Student: What surface does this minibinder cover on its target, a pentapeptide repeat-containing protein from Frankiaceae?

Target sequence: MKRSVTVLGRPPTCDGVPRADLTGANLTDAWLINADLAGAQLTGATLTGARLDGTNLSTAMGLTAAQVAAARGDAWTRLPNDMQRPGSWPPYDPSVDLLVEGS

Starting binder: QISLNNFSIYANLLVQQGKITREELEKMFKEAIEALRKKFADAIERNKGKVSEEELKKLEKRGEYDVKLYEEMYEYLLKKIEQ

In silico complex, binder last:
Amino acid sequence: MKRSVTVLGRPPTCDGVPRADLTGANLTDAWLINADLAGAQLTGATLTGARLDGTNLSTAMGLTAAQVAAARGDAWTRLPNDMQRPGSWPPYDPSVDLLVEGS
Amino acid sequence: QISLNNFSIYANLLVQQGKITREELEKMFKEAIEALRKKFADAIERNKGKVSEEELKKLEKRGEYDVKLYEEMYEYLLKKIEQ
């Protein structure tokens, strides 16, 4: 890769909590497919129409039910444990993730 | 593994900021899709004979779906650059 990708995270480490700061970000219609947004700050962000296919939002900060309901998720979109999954989304299916994740 | 976890966000940001050319975007997506296909091919091979045929089909379909999504994202971002 010609350019280093450091904008939204650090290299994986055992001590860091790389967090994307997306406070107030306009993510309308954004393609966030397979993004790792665990621990990301999403307070005030606009997710209307955003594609969250396979997106990891576990432990995301400031994420609200309204933001999630305005976005499009699939069976592999992960949400914070306490957040109710929109009825319009397919049921969560972690089974394929286990087969794809290597050790 | 190409860092696919934040690839979509990074690609969007580079295009939005005008910091990537059409040629660089094409190369970036070609490499990402190649890595994605290899990832699923490797996963299918690792699990052959160890899980049900139905689970292997789910895995294959997930890979095809992801490749299609990346191809669609490339088309979308390419149009943004050409504007």

Tutor: It covers the target's loop residues from W31 to L37, nearby D53 and W76, and the stretch from D93 to V100. Binder helix 1 lies along the loops, helix 2 meets the far stretch, and helix 3 spans both. All structures and binding effects here come from computation, not experiment.

Student: What does K19->T do? Binder K19 is in a loop, with no stable target contact.

Tutor: Computed binding is essentially unchanged. Threonine makes no lasting contact either, so the parent, our best design so far, stays.

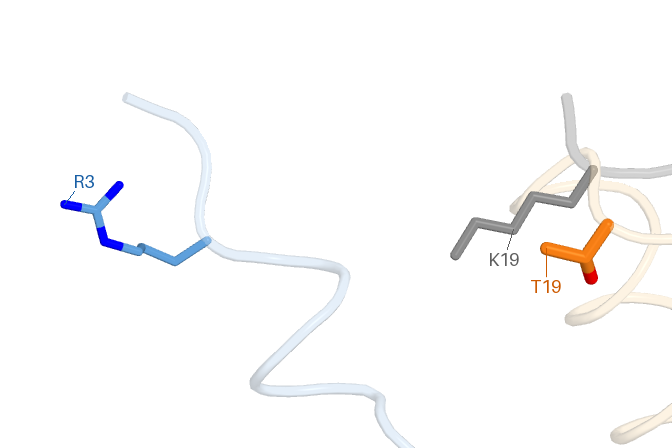
K19->T near target R3, with the old side chain gray, the new one orange and target residues blue. Dashes in these pictures mark polar contacts in a single prediction; the text counts only contacts that most of the models share.

Student: And S8->Y, F40->V and N47->L together? S8 in helix 1 hydrogen-bonds to the backbone of target W31 and I33 and rests against L32 and I33. In helix 2, F40 touches target V100, while N47 contacts L99 and bonds to its backbone.

Tutor: The modelled interaction gets far weaker, with no reliable placement of the binder. Tyrosine may be too bulky for serine's niche, but the three effects cannot be separated.

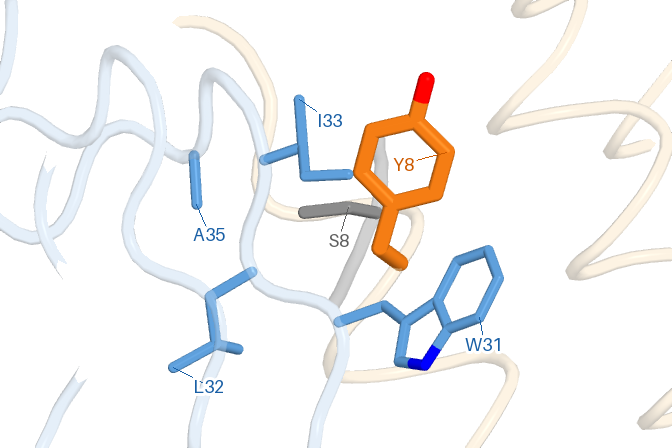
S8->Y beside target W31, L32, I33 and A35.

Student: What about N12->H with L13->F, in helix 1? N12 bonds to the target's W31 backbone, and L13 only grazes its V7.

Tutor: Computed binding goes up, making this mutant the parent. H12 lies against target A30, and F13 reaches L22 and L27. The added nonpolar contact plausibly outweighs losing the bonds from binder positions 8 and 12 to the W31 backbone.

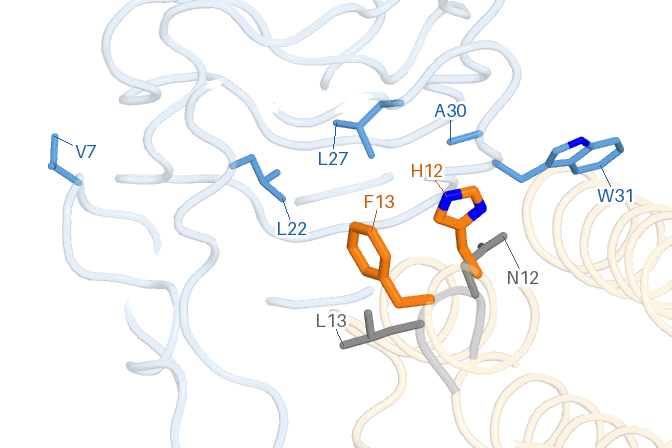
N12->H and L13->F among target V7, L22, L27, A30 and W31.

Student: Suppose we combine N5->G, S8->P and H12->F. N5, just before helix 1, shares a backbone hydrogen bond with target D36. S8 touches target L32 and I33, bonding to the I33 backbone, and H12 meets A30.

Tutor: That is expected to reduce affinity, so it is dropped. G5 keeps the backbone bond, and P8 and F12 keep the packing. Proline cannot donate serine's hydrogen bond, which may contribute.

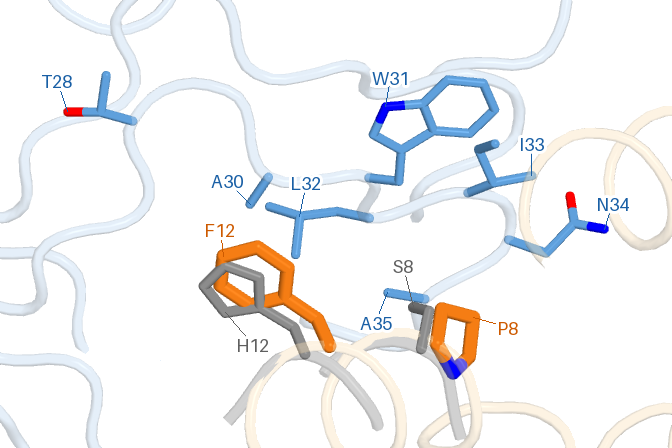
S8->P and H12->F beside target T28 and A30 through A35.

Student: How does Y10->I fare? Y10, in helix 1, has no persistent target contact.

Tutor: The modelled interaction gets stronger, and I10 is carried forward. It has no steady contact here either, though binder N5 now nestles against target D36. The helix may settle differently, but the contacts don't really explain the gain.

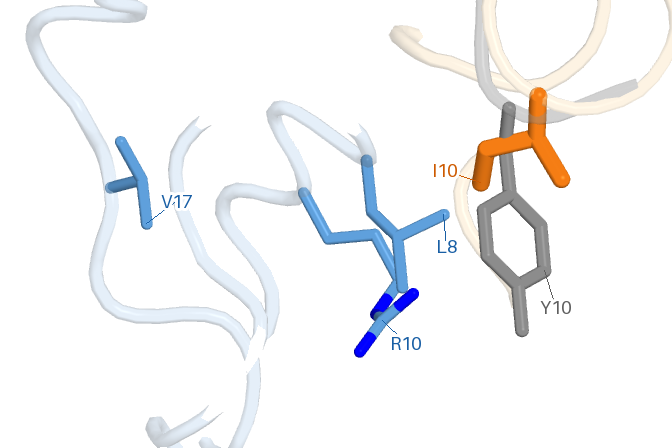
Y10->I near target L8, R10 and V17.

Student: What of S8->P alone, where serine still touches target L32 and I33 and bonds to the I33 backbone?

Tutor: Down goes computed binding, and the parent stays. Proline touches both residues but lacks the bond, and binder N5 loses its packing and backbone bond with target D36. With these neighbors, proline seems to unsettle the start of the helix.

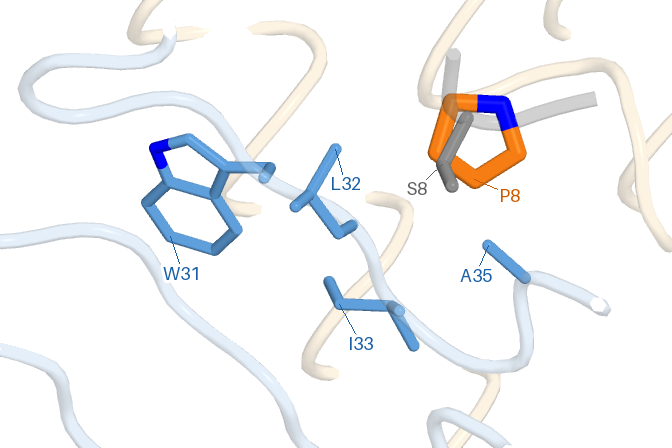
S8->P beside target W31, L32, I33 and A35.

Student: And N5->G with K19->L? N5 has that packing and backbone bond with target D36, while K19 has no regular partner.

Tutor: Predicted affinity holds level, so neither is kept. L19 finds no partner, and G5 retains the bond, which needs no side chain.

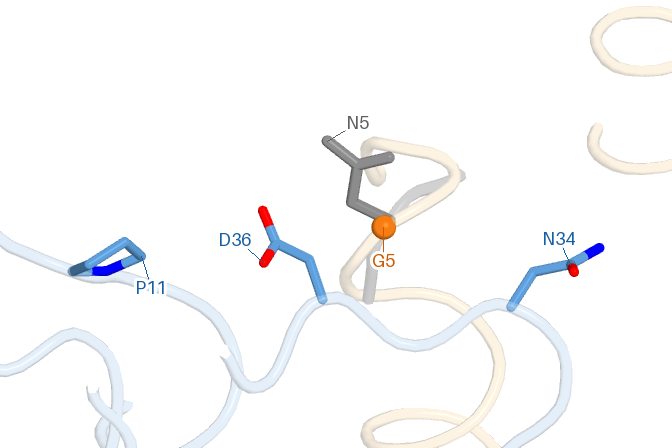
N5->G near target P11, N34 and D36.

Student: What happens with N5->G, N6->A and S8->P? N5 contacts target D36, N6 only brushes it, and S8 has its L32 and I33 contacts, including the hydrogen bond.

Tutor: This combination is expected to enhance affinity and becomes the parent. G5 holds the D36 backbone bond, A6 has no steady contact, and P8 now sits against target L32 and A35. Since proline alone lowers computed binding, context matters: smaller neighbors may let its rigid ring settle into the helix's first turn.

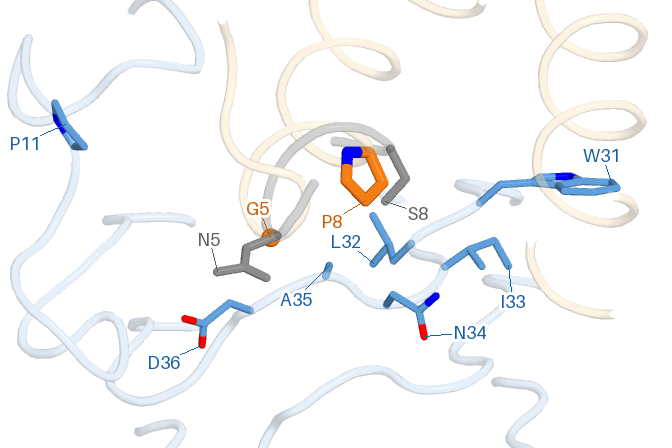
S8->P and N5->G beside target P11 and W31 through D36.

Student: How about I9->V, in helix 1, where isoleucine leans on target A35 and L37?

Tutor: Computed binding hardly moves, and I9 stays. The shorter valine only skims target L22, L32, A35 and L37, while binder Y70 gains a bond to the I33 backbone, perhaps compensating.

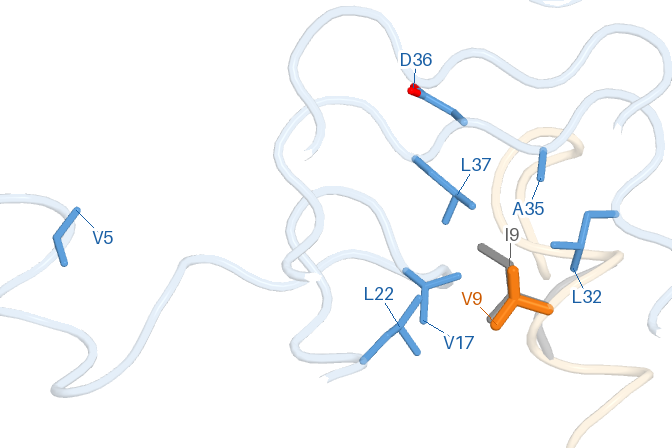
I9->V among target V5, V17, L22, L32, A35, D36 and L37.

Student: In helix 3, what do R62->G, M73->D and Y76->L do? R62 lies against target W76 and V96 and forms a salt bridge with D97. Binder M73 and Y76 both touch target W31.

Tutor: They are expected to reduce affinity sharply, and no dependable binding arrangement emerges. Glycine removes the charge and can loosen a helix, aspartate is a poor partner for tryptophan's ring, and leucine offers less surface than tyrosine. Any of these could contribute.

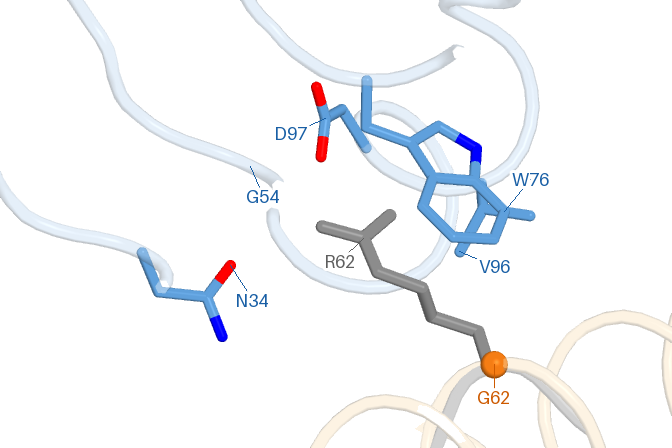
R62->G laid onto the parent's pose, near target N34, G54, W76, V96 and D97.

Student: What if P8->S and H12->N restore two starting residues? P8 touches target L32 and A35. H12 now contacts L27 and A30 and bonds to the N26 backbone.

Tutor: The modelled interaction becomes much weaker. S8 and N12 regain their bonds to the target's I33 and W31 backbones, and M73 picks up I33. However, F13 loses target L22 and L27, and binder Q16 loses its bond to the N26 backbone. The parent's pair probably positions helix 1 to reach that patch, so it stays.

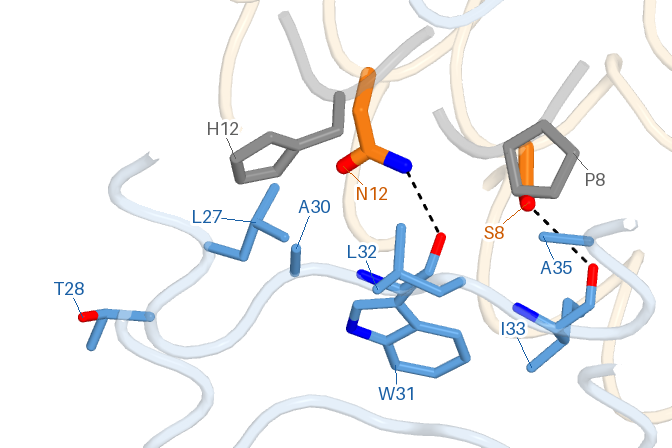
P8->S and H12->N near target L27, T28, A30, W31, L32, I33 and A35.

Student: And I9->E, F40->L and D66->S? I9 meets target A35 and L37, F40 meets V100, and D66 in helix 3 hydrogen-bonds to target N34.

Tutor: Computed binding goes down steeply, leaving the binder's position uncertain. Burying glutamate among nonpolar side chains is a likely cost, although the other two changes may share the blame.

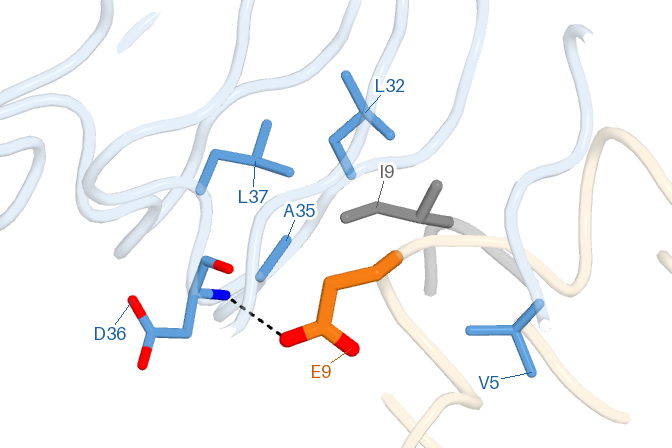
I9->E among target V5, L32, A35, D36 and L37.

Student: Does K19->L alone matter, with lysine still lacking a steady contact?

Tutor: The modelled interaction is about as strong as before, and the parent is unchanged. Binder I10 and F13 pick up target L8, but L19 itself stays off the interface.

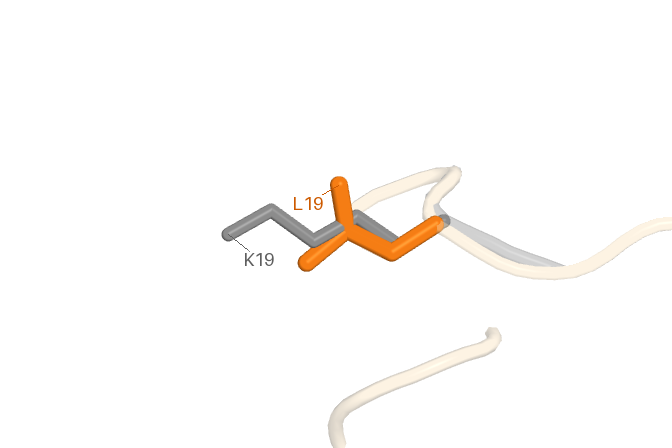
K19->L, with no target residue close enough to be drawn.

Student: What about A35->M and N47->L in helix 2? Binder A35 has no stable contact, and N47 touches target L99 and bonds to its backbone.

Tutor: Computed binding goes up, and both are carried forward. The binder shifts, with L47 against target L98 and M35 making no steady contact. F40 gains target W76 and L99, and L59 gains W76, while K39, F40 and R46 let go of V100. Better nonpolar packing is a plausible reason, though neither change is tested alone.

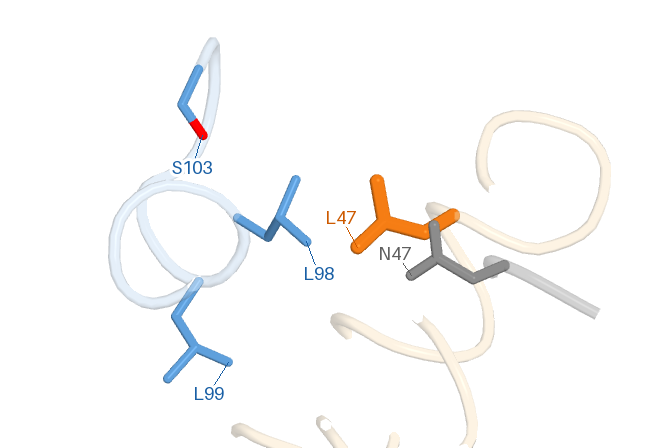
N47->L near target L98, L99 and S103.

Student: How does I9->V fare alongside L59->I? I9 contacts target L8, A35 and L37, and L59 in helix 3 contacts target W76 and L98.

Tutor: No real difference in affinity is expected, so the parent remains. V9 again touches its neighbors only lightly, and I59 keeps L98 but loses W76. A new hydrogen bond from binder E55 to target S95 may offset that.

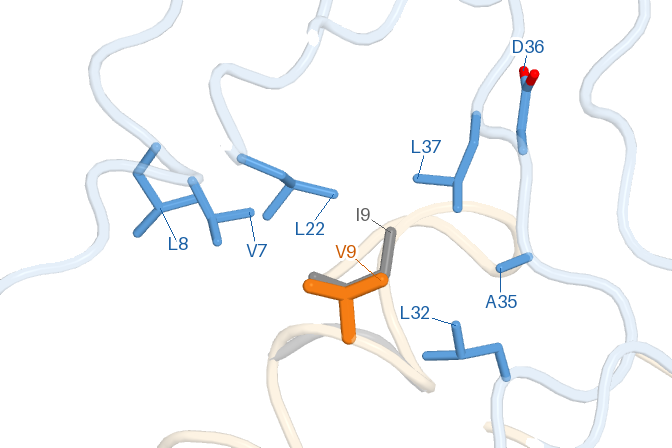
I9->V among target V7, L8, L22, L32, A35, D36 and L37.

Student: And G5->A with L47->F? G5 has its backbone bond to target D36, and L47 rests on target L98.

Tutor: The modelled interaction gets markedly weaker, and the mutant is set aside. A5 keeps the bond and adds packing on D36, F47 still meets L98, and L59 gains target L99, while H12 loses target L27. Crowding is possible, but these modest contact changes don't account for so large a drop.

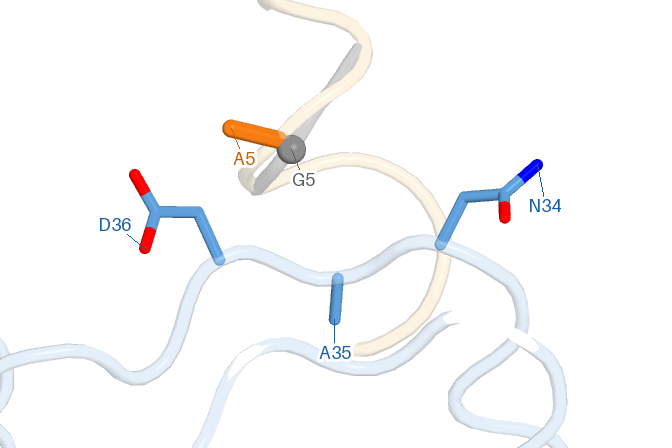
G5->A beside target N34, A35 and D36.

Student: What do F7->M in helix 1 and K19->L do? Neither old residue has a lasting target contact.

Tutor: Computed binding stays about level. Neither replacement engages the target steadily, which probably explains it, and the parent stands.

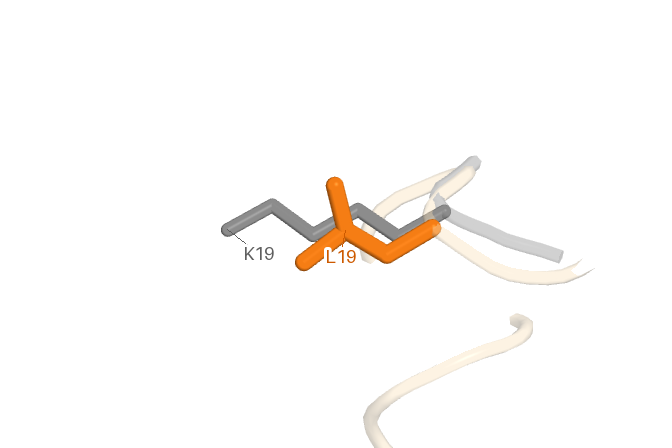
K19->L, again with no target residue near enough to show.

Student: Which design comes out best overall?

Tutor: The one carrying N5->G, N6->A, S8->P, Y10->I, N12->H, L13->F, A35->M and N47->L. Its interface is confidently modelled, and its predicted binding is far stronger than the starting binder's.

Its sequence: QISLGAFPIIAHFLVQQGKITREELEKMFKEAIEMLRKKFADAIERLKGKVSEEELKKLEKRGEYDVKLYEEMYEYLLKKIEQ

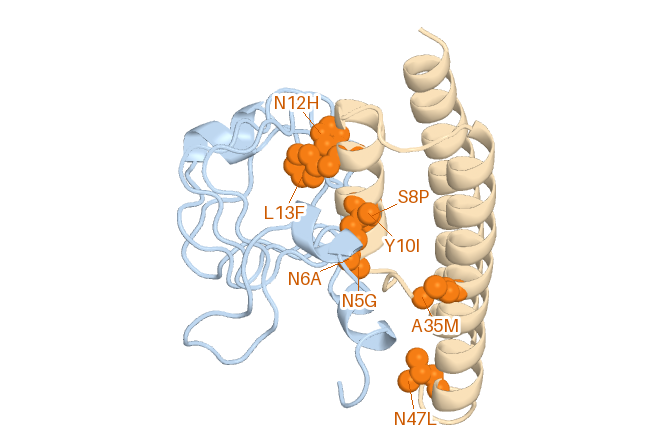
The final complex, with the target pale blue, the binder pale orange and side chains that differ from the start as orange spheres.

Student: So what does this target want from a binder?

Tutor: Along helix 1, the predictions favor nonpolar cover with backbone hydrogen bonds at its edges. G5 bonds to target D36, and P8, favored together with G5 and A6, covers target L32 and A35. I9 meets target L8, A35 and L37, with valine tolerated, and I10 reaches target V5 and L8. The rings of H12 and F13 cover target L22, L27 and A30, while H12 and Q16 bond to the N26 backbone.

Further along, the favored design sets hydrophobic F40, L47 and L59 against target W76, L98 and L99. Binder K58 and R62 supply positive charges for target D93 and D74, and D66 bonds to N34. Binder L69 and Y70 cover target I33, and E72, M73 and Y76 lie against W31.

The predictions argue against proline at binder position 8 without its smaller neighbors, restoring S8 and N12 together, and pairing A5 with F47. Tyrosine at 8, acids at 9 or 73 and glycine at 62 also look risky, though each appears only among other changes. The substitutions tried at 7 and 19 make little predicted difference.